Engineer: The target is a TetR family transcriptional regulator from Actinomycetes, possibly just one domain of it.

Target sequence: MARELHIAATSVYIHFADRDLATLECFHRDLVRATEQAEAGPAGPAGKLRARVLLLGEWVHRHPGLYKVLHESTLNQRTSMAFKQELAERTTAAVQRCMDAGLAPADDAATVSLDLRAAVHGAVSMRVNQPDLPWTPLEEQVDRFLVKLVGIPPEAL

Starting nanobody: DVQLVESGGGSVQAGGSLRLSCAASGRDFRVHSMAWFRQAPGKEREFVVAITPRKGITSYADSVKGRFTISVDNAKDTVYLQMNSLKPEDTAVYYCAAWTRTAGGPEWYVYWGLGTQVTVSS

Here is the predicted structure of the unmutated complex.
């Protein structure tokens, strides 16, 4: 997301639907670009998976209104479902590559990917809604998820 | 502590067959998945095949699909790799790996066998 919308506080509620759609489109475009950059980099499979997981968490953390739109909104559900499916497929492929490299135990990559995405979603949701909890940095929490849920050794992260 | 005992390696002519075994043993653990990797001289270790013994999910490298078959005997905690239509490029040390969790925690452990040599002559 290269540009944020500058709206007066009262106007946010009036333009919620328009802002939500524009924000969603920018988020999807930026996320696709970022995943392509991560795939082009020198990182191994574990690093690529880590980068993908962090993109969603850090982006949403910076834009809590975007998180509410993506998670709680019924606006444009068909478009939202297509993007969620693409993100899920890319994350599942990244998990599979870790398994095929011997960096994670073999398993149903779609199931492991879903567990991982659910954990990250929960971590982001709680940070937005309960910011005063004693959170460690999101990056450290994500690393613990990769270790415990995917089975990636800590030294590979 | 998990021990992996590999057997069945040897020399064969191209077009021949070999059957590798990897038996896992140890205490207070449950094998989640087992895999075979191989390493040819001067090359990096590469994935060959994996299986989840309880779930039956298998995954094969493209280079071995249709020629290799993995199977499991859960009563013996042993996996077998049937290698048919062997080619000189299959020559490598084959390593068994197993992933487990302890009963007391969510931590993953990986164990590797010492490897067994497979040599395929042209």
């Amino acid at each position: 997301m290269a540009r944020e919308l500058h709206i007066a506080a009262t106007s946010v509620y009036i333009h919620f639907a328009d802002r939500d759609l524009a924000t969603l489109e920018c988020f999807h475009r930026d996320l696709v670009r970022a995943t392509e950059q991560a795939e082009a980099g020198p990182a191994g499979p574990a690093g690529k998976l880590r980068a993908r997981v962090l993109l969603l968490g850090e982006w949403v953390h910076r834009h809590p209104g975007l998180y509410k739109v993506l998670h709680e909104s019924t606006l444009n559900q068909r478009t939202s479902m297509a993007f969620k499916q693409e993100l899920a497929e890319r994350t599942t492929a990244a998990v599979q590559r870790c398994m095929d490299a011997g960096l994670a135990p073999a398993d149903d990559a779609a199931t492991v990917s879903l567990d991982l995405r659910a954990a990250v979603h929960g971590a982001v949701s709680m940070r937005v809604n309960q910011p005063d909890l004693p959170w460690t940095p999101l990056e450290e929490q994500v690393d613990r998820f990769l270790v415990k849920l995917v089975g990636i050794p800590p030294e590979a992260l | 502590d998990v021990q992996l005992v590999e057997s069945g390696g040897g020399s064969v002519q191209a077009g021949g067959s070999l059957r590798l075994s990897c038996a896992a043993s140890g205490r207070d653990f449950r094998v989640h998945s087992m895999a075979w990797f191989r390493q040819a001289p001067g090359k990096e270790r590469e994935f060959v095949v994996a299986i989840t013994p309880r779930k039956g999910i298998t995954s094969y490298a493209d280079s071995v699909k249709g020629r290799f078959t993995i199977s499991v005997d859960n009563a013996k905690d042993t996996v077998y790799l049937q290698m048919n239509s062997l080619k000189p490029e299959d020559t490598a040390v084959y390593y068994c790996a197993a992933w487990t969790r302890t009963a007391g925690g969510p931590e993953w452990y990986v164990y590797w066998g010492l490897g067994t040599q497979v040599t395929v002559s042209s």

Residues are numbered sequentially along each chain, without an antibody scheme. How does the nanobody sit?

Analyst: The complexes are computer models, so every structure and binding outcome here is a prediction. The nanobody lies across a target loop and the nearby helices. In CDR1, His32 and Ser33 hydrogen-bond to the backbone of target Ala106, and His32 also meets target Pro105 and Asp107. In CDR2, Lys55 forms a salt bridge with target Asp107, and Ile57 rests against target Asp108. Framework residues Phe37 and Phe47 cover target Asp100 to Gly102. In CDR3, Trp99 and Trp108 lie against target Pro105 and nearby residues, while Arg101 and Trp108 hydrogen-bond to the backbone of target Lys148.

Engineer: With that as the working design, would an Ala50Met and Ile57His variant bind better or worse?

Analyst: Far worse, by prediction. In CDR2, Ala50 grazes target Ala106 and Ile57 leans on target Asp108, but the variant has no reliable pose. Methionine may need too much room, or histidine may fit poorly in place of branched isoleucine.

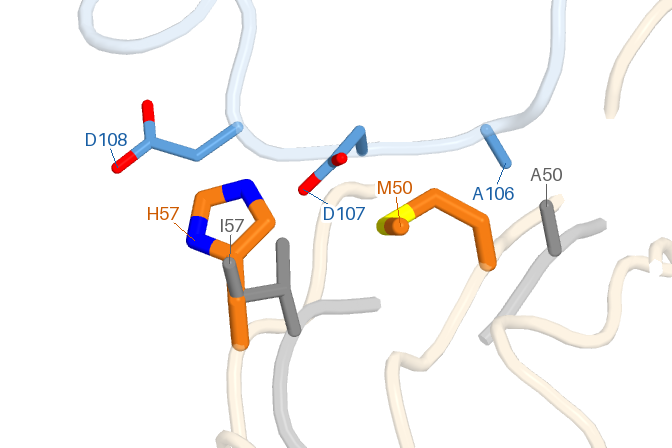
Ile57His and Ala50Met near target Ala106, Asp107 and Asp108, with old side chains gray, new ones orange and target residues blue. Each close-up shows one of several predicted models, with close polar atoms joined by dashes; the text counts only contacts that most of the models share.

Engineer: Is Ala50Trp with Arg101Tyr expected to increase affinity?

Analyst: No, a large decrease is expected, with no clear placement on the target. Tryptophan could crowd target Ala106, and tyrosine may not reproduce arginine's bond to the target Lys148 backbone. Either could be responsible.

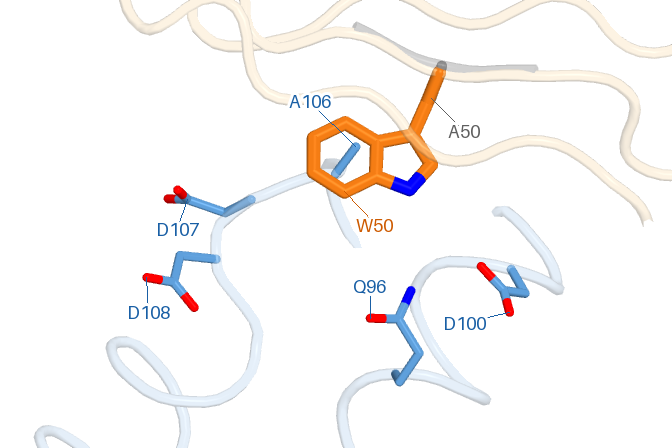
Ala50Trp, laid onto the earlier design's pose, near target Asp100, Ala106 and Asp107.

Engineer: Would His32Tyr with Tyr109Gln compromise the hold?

Analyst: Yes, the hold is predicted to weaken. Tyr32 keeps none of histidine's contacts with target Pro105, Ala106 and Asp107, and binder Trp108 loses its bond to target Lys148. Position 109 in CDR3 has no lasting contact either way, so I suspect the longer tyrosine cannot reproduce histidine's hydrogen-bond geometry.

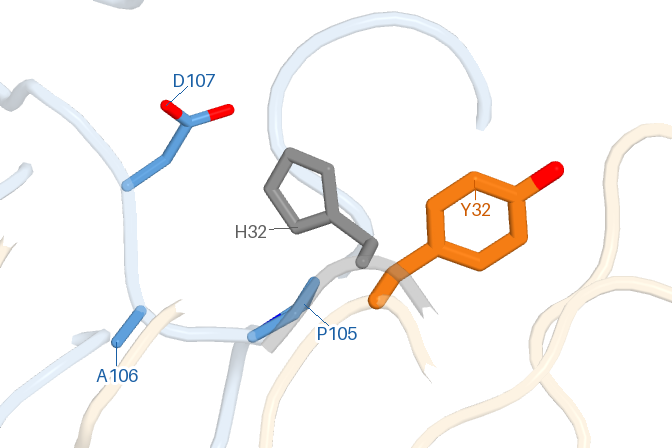
His32Tyr beside target Pro105, Ala106 and Asp107.

Engineer: How would a Ser33Met, Trp99Met and Arg101Val variant compare?

Analyst: It is predicted to bind much worse, and no dependable complex emerges. The replacements remove a small polar residue at target Ala106, a broad ring against target Gly102, Ala104 and Pro105, and the hydrogen-bond donor for target Lys148. Their effects cannot be separated.

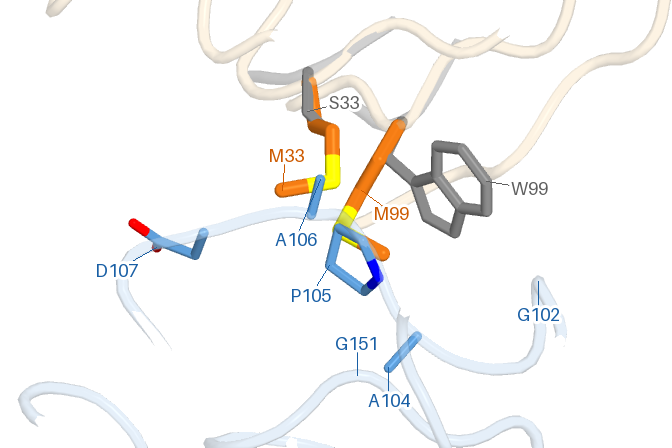
Trp99Met and Ser33Met, laid onto the earlier design's pose, near target Ala104, Pro105 and Ala106.

Engineer: Should Thr52Ser with Tyr109Gln raise affinity?

Analyst: Yes, an increase is expected, and this becomes the working design. In CDR2, Thr52 brushes target Ala106 and Asp107, while Ser52 brushes only Ala106. Gln109 makes no stable contact. Binder Ser33 gains packing on target Pro105, and Phe47 on target Ala101 and Gly102, although His32 loses its backbone bond and Trp99 leaves target Gly102. Dropping a methyl group may let the surface settle differently, but neither replacement is isolated.

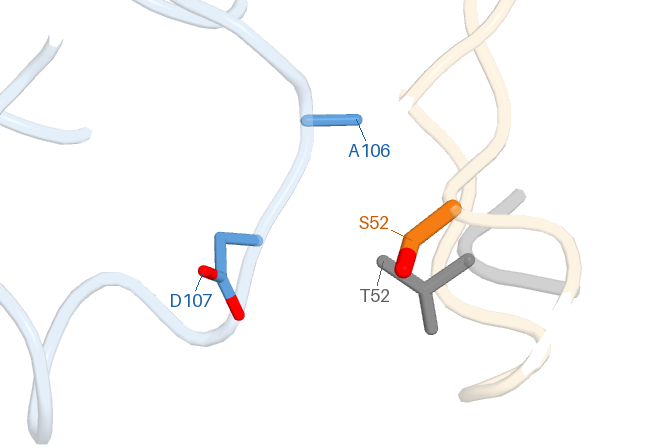
Thr52Ser beside target Ala106 and Asp107.

Engineer: Would Ser33Asp, Ser59Ala and Arg101Pro together loosen the hold?

Analyst: Yes, severely, the prediction says, and the pose becomes uncertain. In the working design, Ser59 of CDR2 hydrogen-bonds to target Asp100, which alanine's side chain cannot do. Proline cannot donate a bond to target Lys148, and Asp33 would bring negative charge to target Pro105 and Ala106.

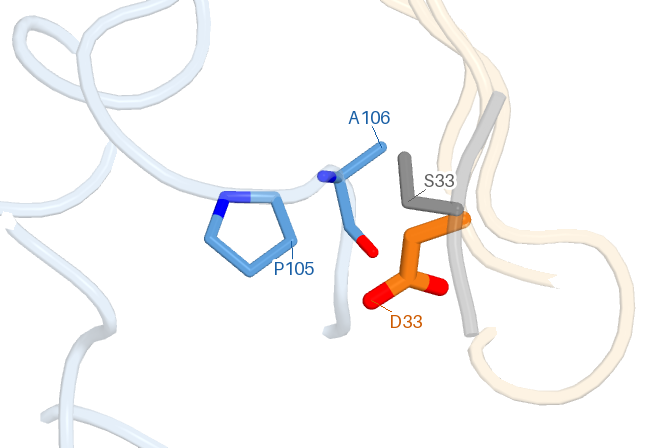
Ser33Asp, laid onto the earlier design's pose, beside target Pro105 and Ala106.

Engineer: Would a Ser52Gly and Arg101Pro variant bind better or worse?

Analyst: Worse, as modelled. Gly52 still skims target Ala106, but Pro101 loses the bond to target Lys148. Binder Pro53 gains contact with target Asp107, while Lys55 loses its salt bridge and Ser33 its packing on target Ala106. Lost polar contacts plausibly explain the decline.

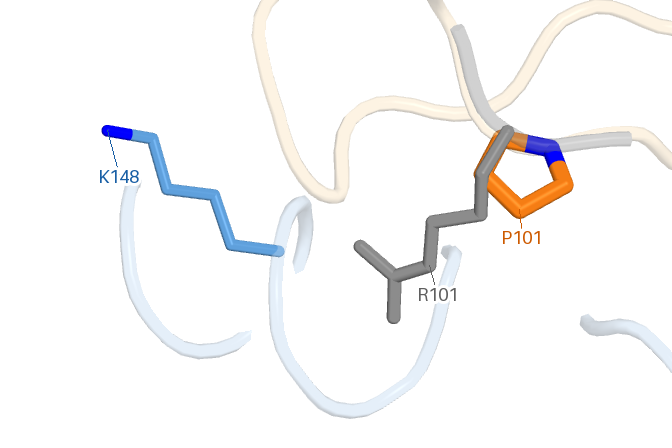
Arg101Pro near target Lys148.

Engineer: Is a gain in affinity expected from Ile57His with Trp108His?

Analyst: No, a steep drop is expected, without a trustworthy pose. Ile57 currently lies against target Asp107 and Asp108. Trp108 covers target Pro105 and Gly151, and its backbone partner is now target Val147. Histidine offers less nonpolar surface at both positions, which may weaken the packing.

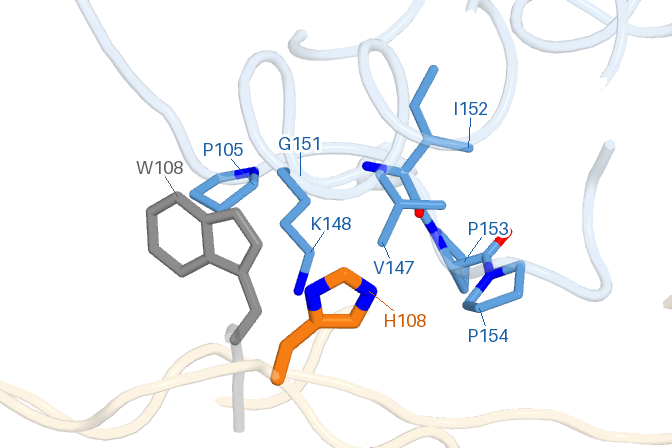
Trp108His near target Pro105, Val147, Lys148 and Gly151.

Engineer: Would His32Tyr, Ser59Tyr and Trp99Met put the hold at risk?

Analyst: Yes, a far weaker hold is predicted, with no convincing placement. His32 only grazes target Ala106 in this design, so the other replacements may matter more. Tyr59 is bulky for serine's spot at target Asp100, and Met99 lacks a flat ring to lay against target Ala104 and Pro105.

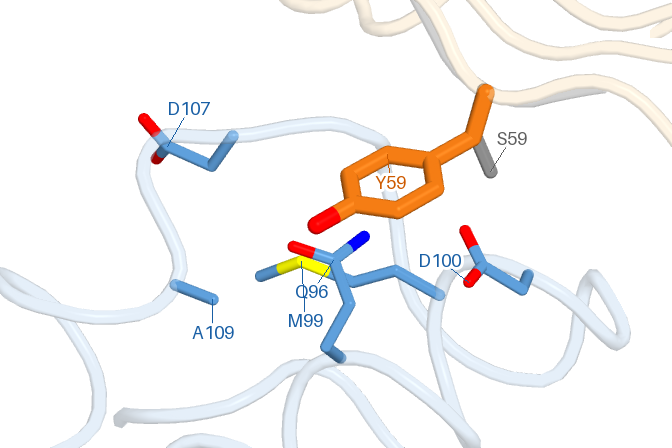
Ser59Tyr, laid onto the earlier design's pose, near target Gln96, Met99 and Asp100.

Engineer: Where would a His32Ile and Arg101Asn variant stand?

Analyst: It is predicted to bind worse than the working design. Ile32 touches target Ala106 as lightly as histidine does, while Asn101 loses the bond to target Lys148. Asparagine can donate hydrogen bonds, but is probably too short to reach that backbone.

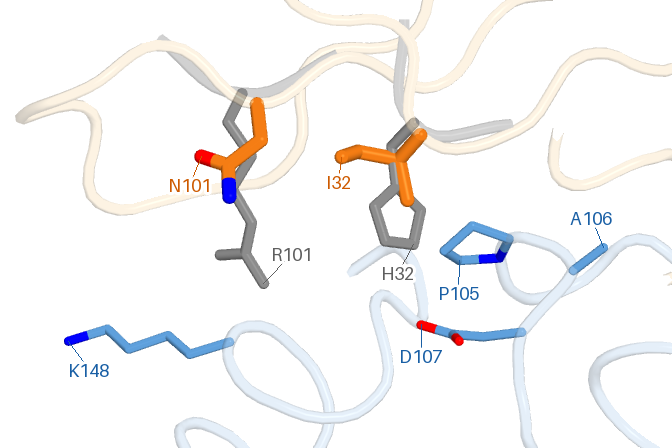
His32Ile and Arg101Asn with target Pro105, Ala106, Asp107 and Lys148.

Engineer: Is Ser33Asp with Ser59Gly expected to strengthen binding?

Analyst: No, a large loss is expected, and no pose is well supported. Gly59 has no hydroxyl for target Asp100. Asp33 replaces a neutral residue bonded to the target Ala106 backbone, and its charge may be unwelcome beside an acidic loop.

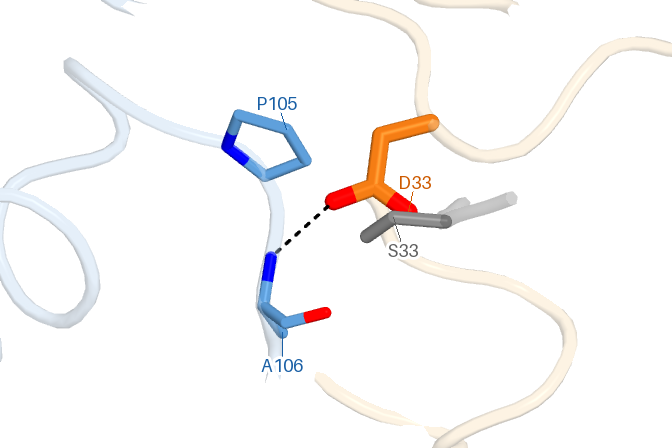
Ser33Asp beside target Pro105 and Ala106.

Engineer: Would Ser59Asp with Arg101Asn compromise the hold?

Analyst: Yes, badly, by prediction, leaving the placement unresolved. Asp59 would face target Asp100, exchanging a hydrogen bond for likely charge repulsion. The earlier Asn101 variant keeps a pose despite losing the bond to target Lys148, which suggests Asp59 adds to the damage.

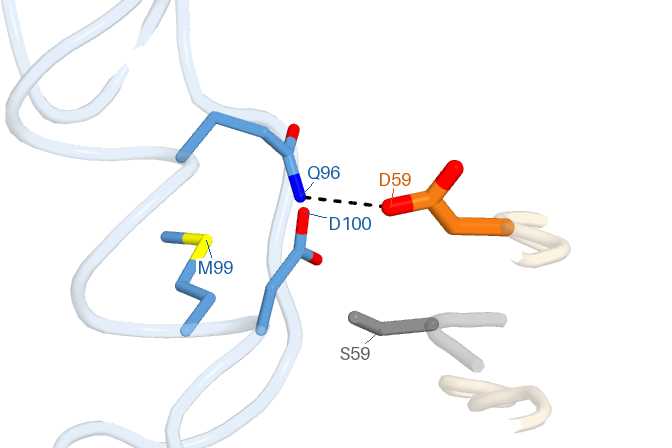
Ser59Asp near target Gln96, Met99 and Asp100.

Engineer: Would a Ser33Leu and Ser59Met variant bind better or worse?

Analyst: Far worse, according to the model, which gives no credible pose. Both serines make hydrogen bonds, to target Ala106 and Asp100 respectively. Larger nonpolar side chains lack their hydroxyls and may not fit.

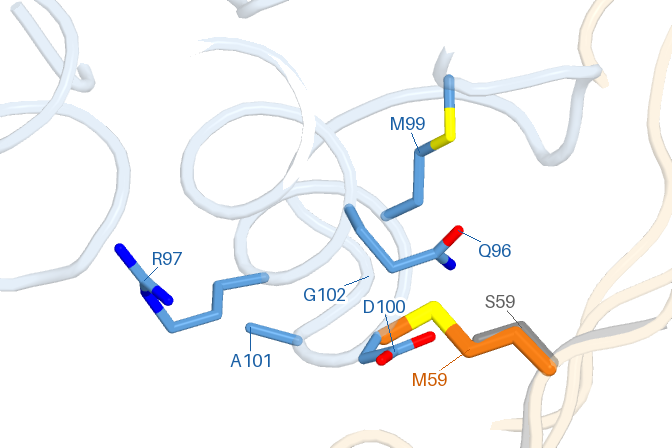
Ser59Met, laid onto the earlier design's pose, near target Gln96, Asp100 and Ala101.

Engineer: Should Phe29Val, Pro53Val and Gly105Asn together increase affinity?

Analyst: Yes, an increase is expected, making this the working design. These positions, in CDR1, CDR2 and CDR3 respectively, have no persistent target contact before or after. Binder Ser33 even loses packing on target Ala106, and Trp108 its bond to target Val147. The contacts do not explain the gain, though altered loop shape might.

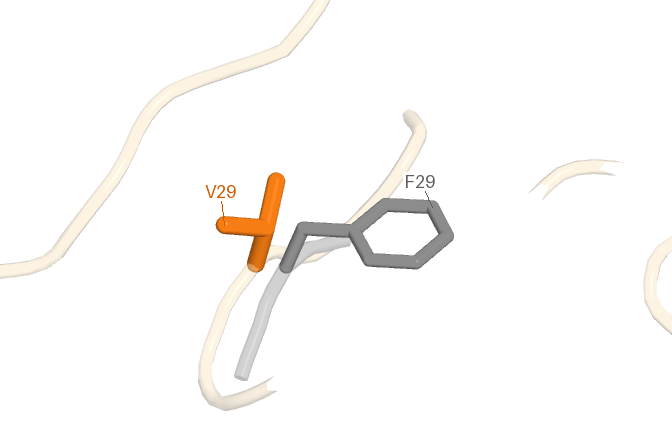
Phe29Val, with no target residue close enough to be drawn.

Engineer: Would Thr102Ser with Trp108Tyr weaken the hold?

Analyst: Unlikely; the predicted hold stays about the same, so the working design stands. Tyr108 covers target Pro105 and Gly151 as tryptophan does, suggesting that another large aromatic ring suffices. Position 102 in CDR3 stays clear of the target, and binder Glu107 gains contact with target Val147.

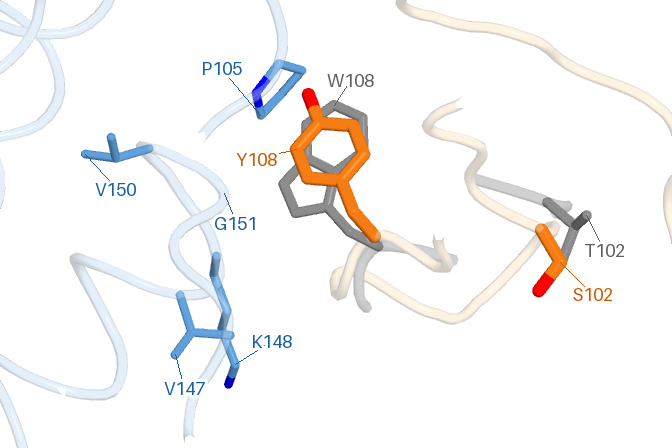
Trp108Tyr and Thr102Ser, with target Pro105, Val147 and Gly151.

Engineer: And would a Thr100Val and Trp108Tyr variant bind better or worse?

Analyst: Neither; predicted binding is about the same, and the replacements are not kept. Tyr108 again preserves the packing, and binder Glu107 again meets target Val147. Position 100 in CDR3 makes no sustained contact with or without its hydroxyl.

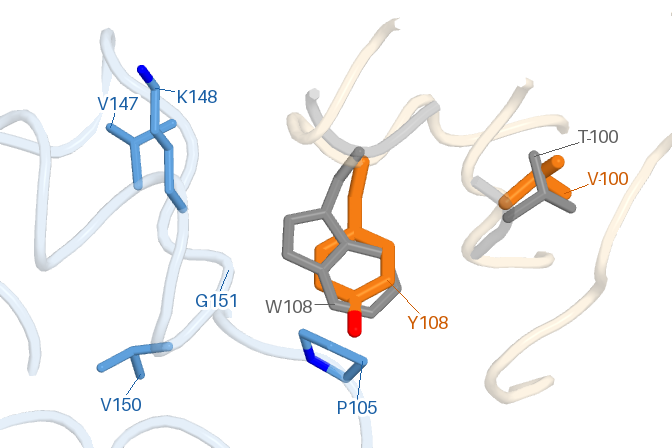
Trp108Tyr and Thr100Val, with target Pro105, Val147 and Gly151.

Engineer: Is higher affinity expected from Ser33Met, Ser59Arg and Trp99Leu?

Analyst: No, a sharp decrease is expected, with no secure pose. Arginine could in principle pair with target Asp100, but may be too long for serine's place. Met33 adds bulk where serine now just skims target Pro105 and Ala106, and Leu99 removes the ring against target Ala104 and Pro105.

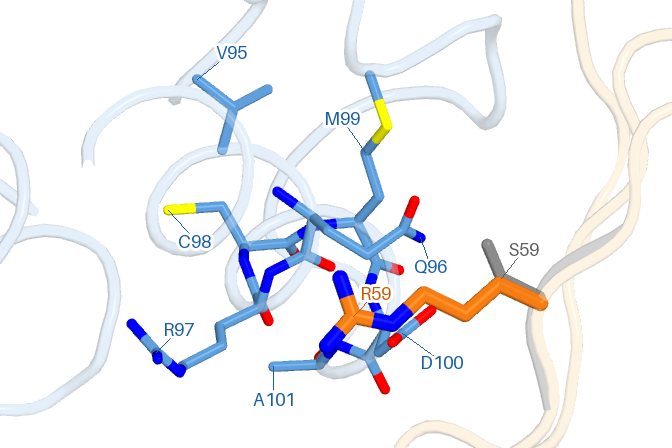
Ser59Arg, laid onto the earlier design's pose, near target Gln96, Met99 and Asp100.

Engineer: Which design comes out best overall?

Analyst: The one carrying Phe29Val, Thr52Ser, Pro53Val, Gly105Asn and Tyr109Gln. It is predicted to bind better than the start, with moderate confidence in its interface.

Final sequence: DVQLVESGGGSVQAGGSLRLSCAASGRDVRVHSMAWFRQAPGKEREFVVAISVRKGITSYADSVKGRFTISVDNAKDTVYLQMNSLKPEDTAVYYCAAWTRTAGNPEWQVYWGLGTQVTVSS

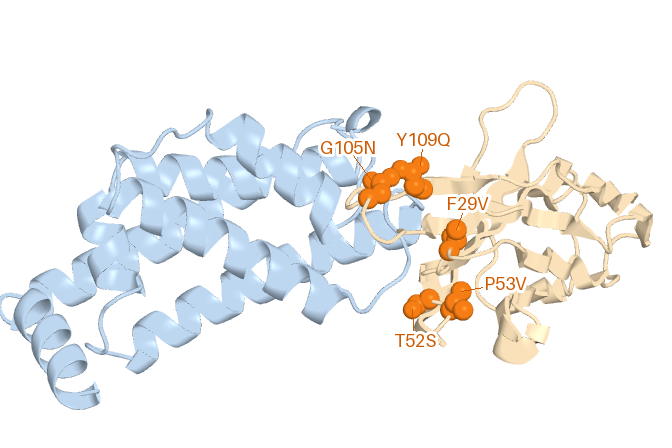
The whole final complex, with the target pale blue, the binder pale orange and side chains that differ from the start as orange spheres.

Engineer: What does this target want from a binder?

Analyst: The predictions favor aromatic cover over its exposed loop and helix end: Phe37 and Phe47 across target Asp100 to Gly102, Trp99 on target Ala104 and Pro105, and tryptophan or tyrosine at binder position 108 on target Pro105 and Gly151. They favor polar partners with the right reach: Ser59 for target Asp100, His32 and Lys55 for target Asp107, and Arg101 for the target Lys148 backbone. Ile57 supplies packing against target Asp107 and Asp108.

They disfavor bulk at binder positions 33, 50 and 59, negative charge at 33 and 59, histidine at 57 and 108, and giving up Trp99 or Arg101. Those cautions are inferences, since every replacement comes in combination. Both predicted gains leave the main contact residues in place and change positions that touch the target lightly or not at all.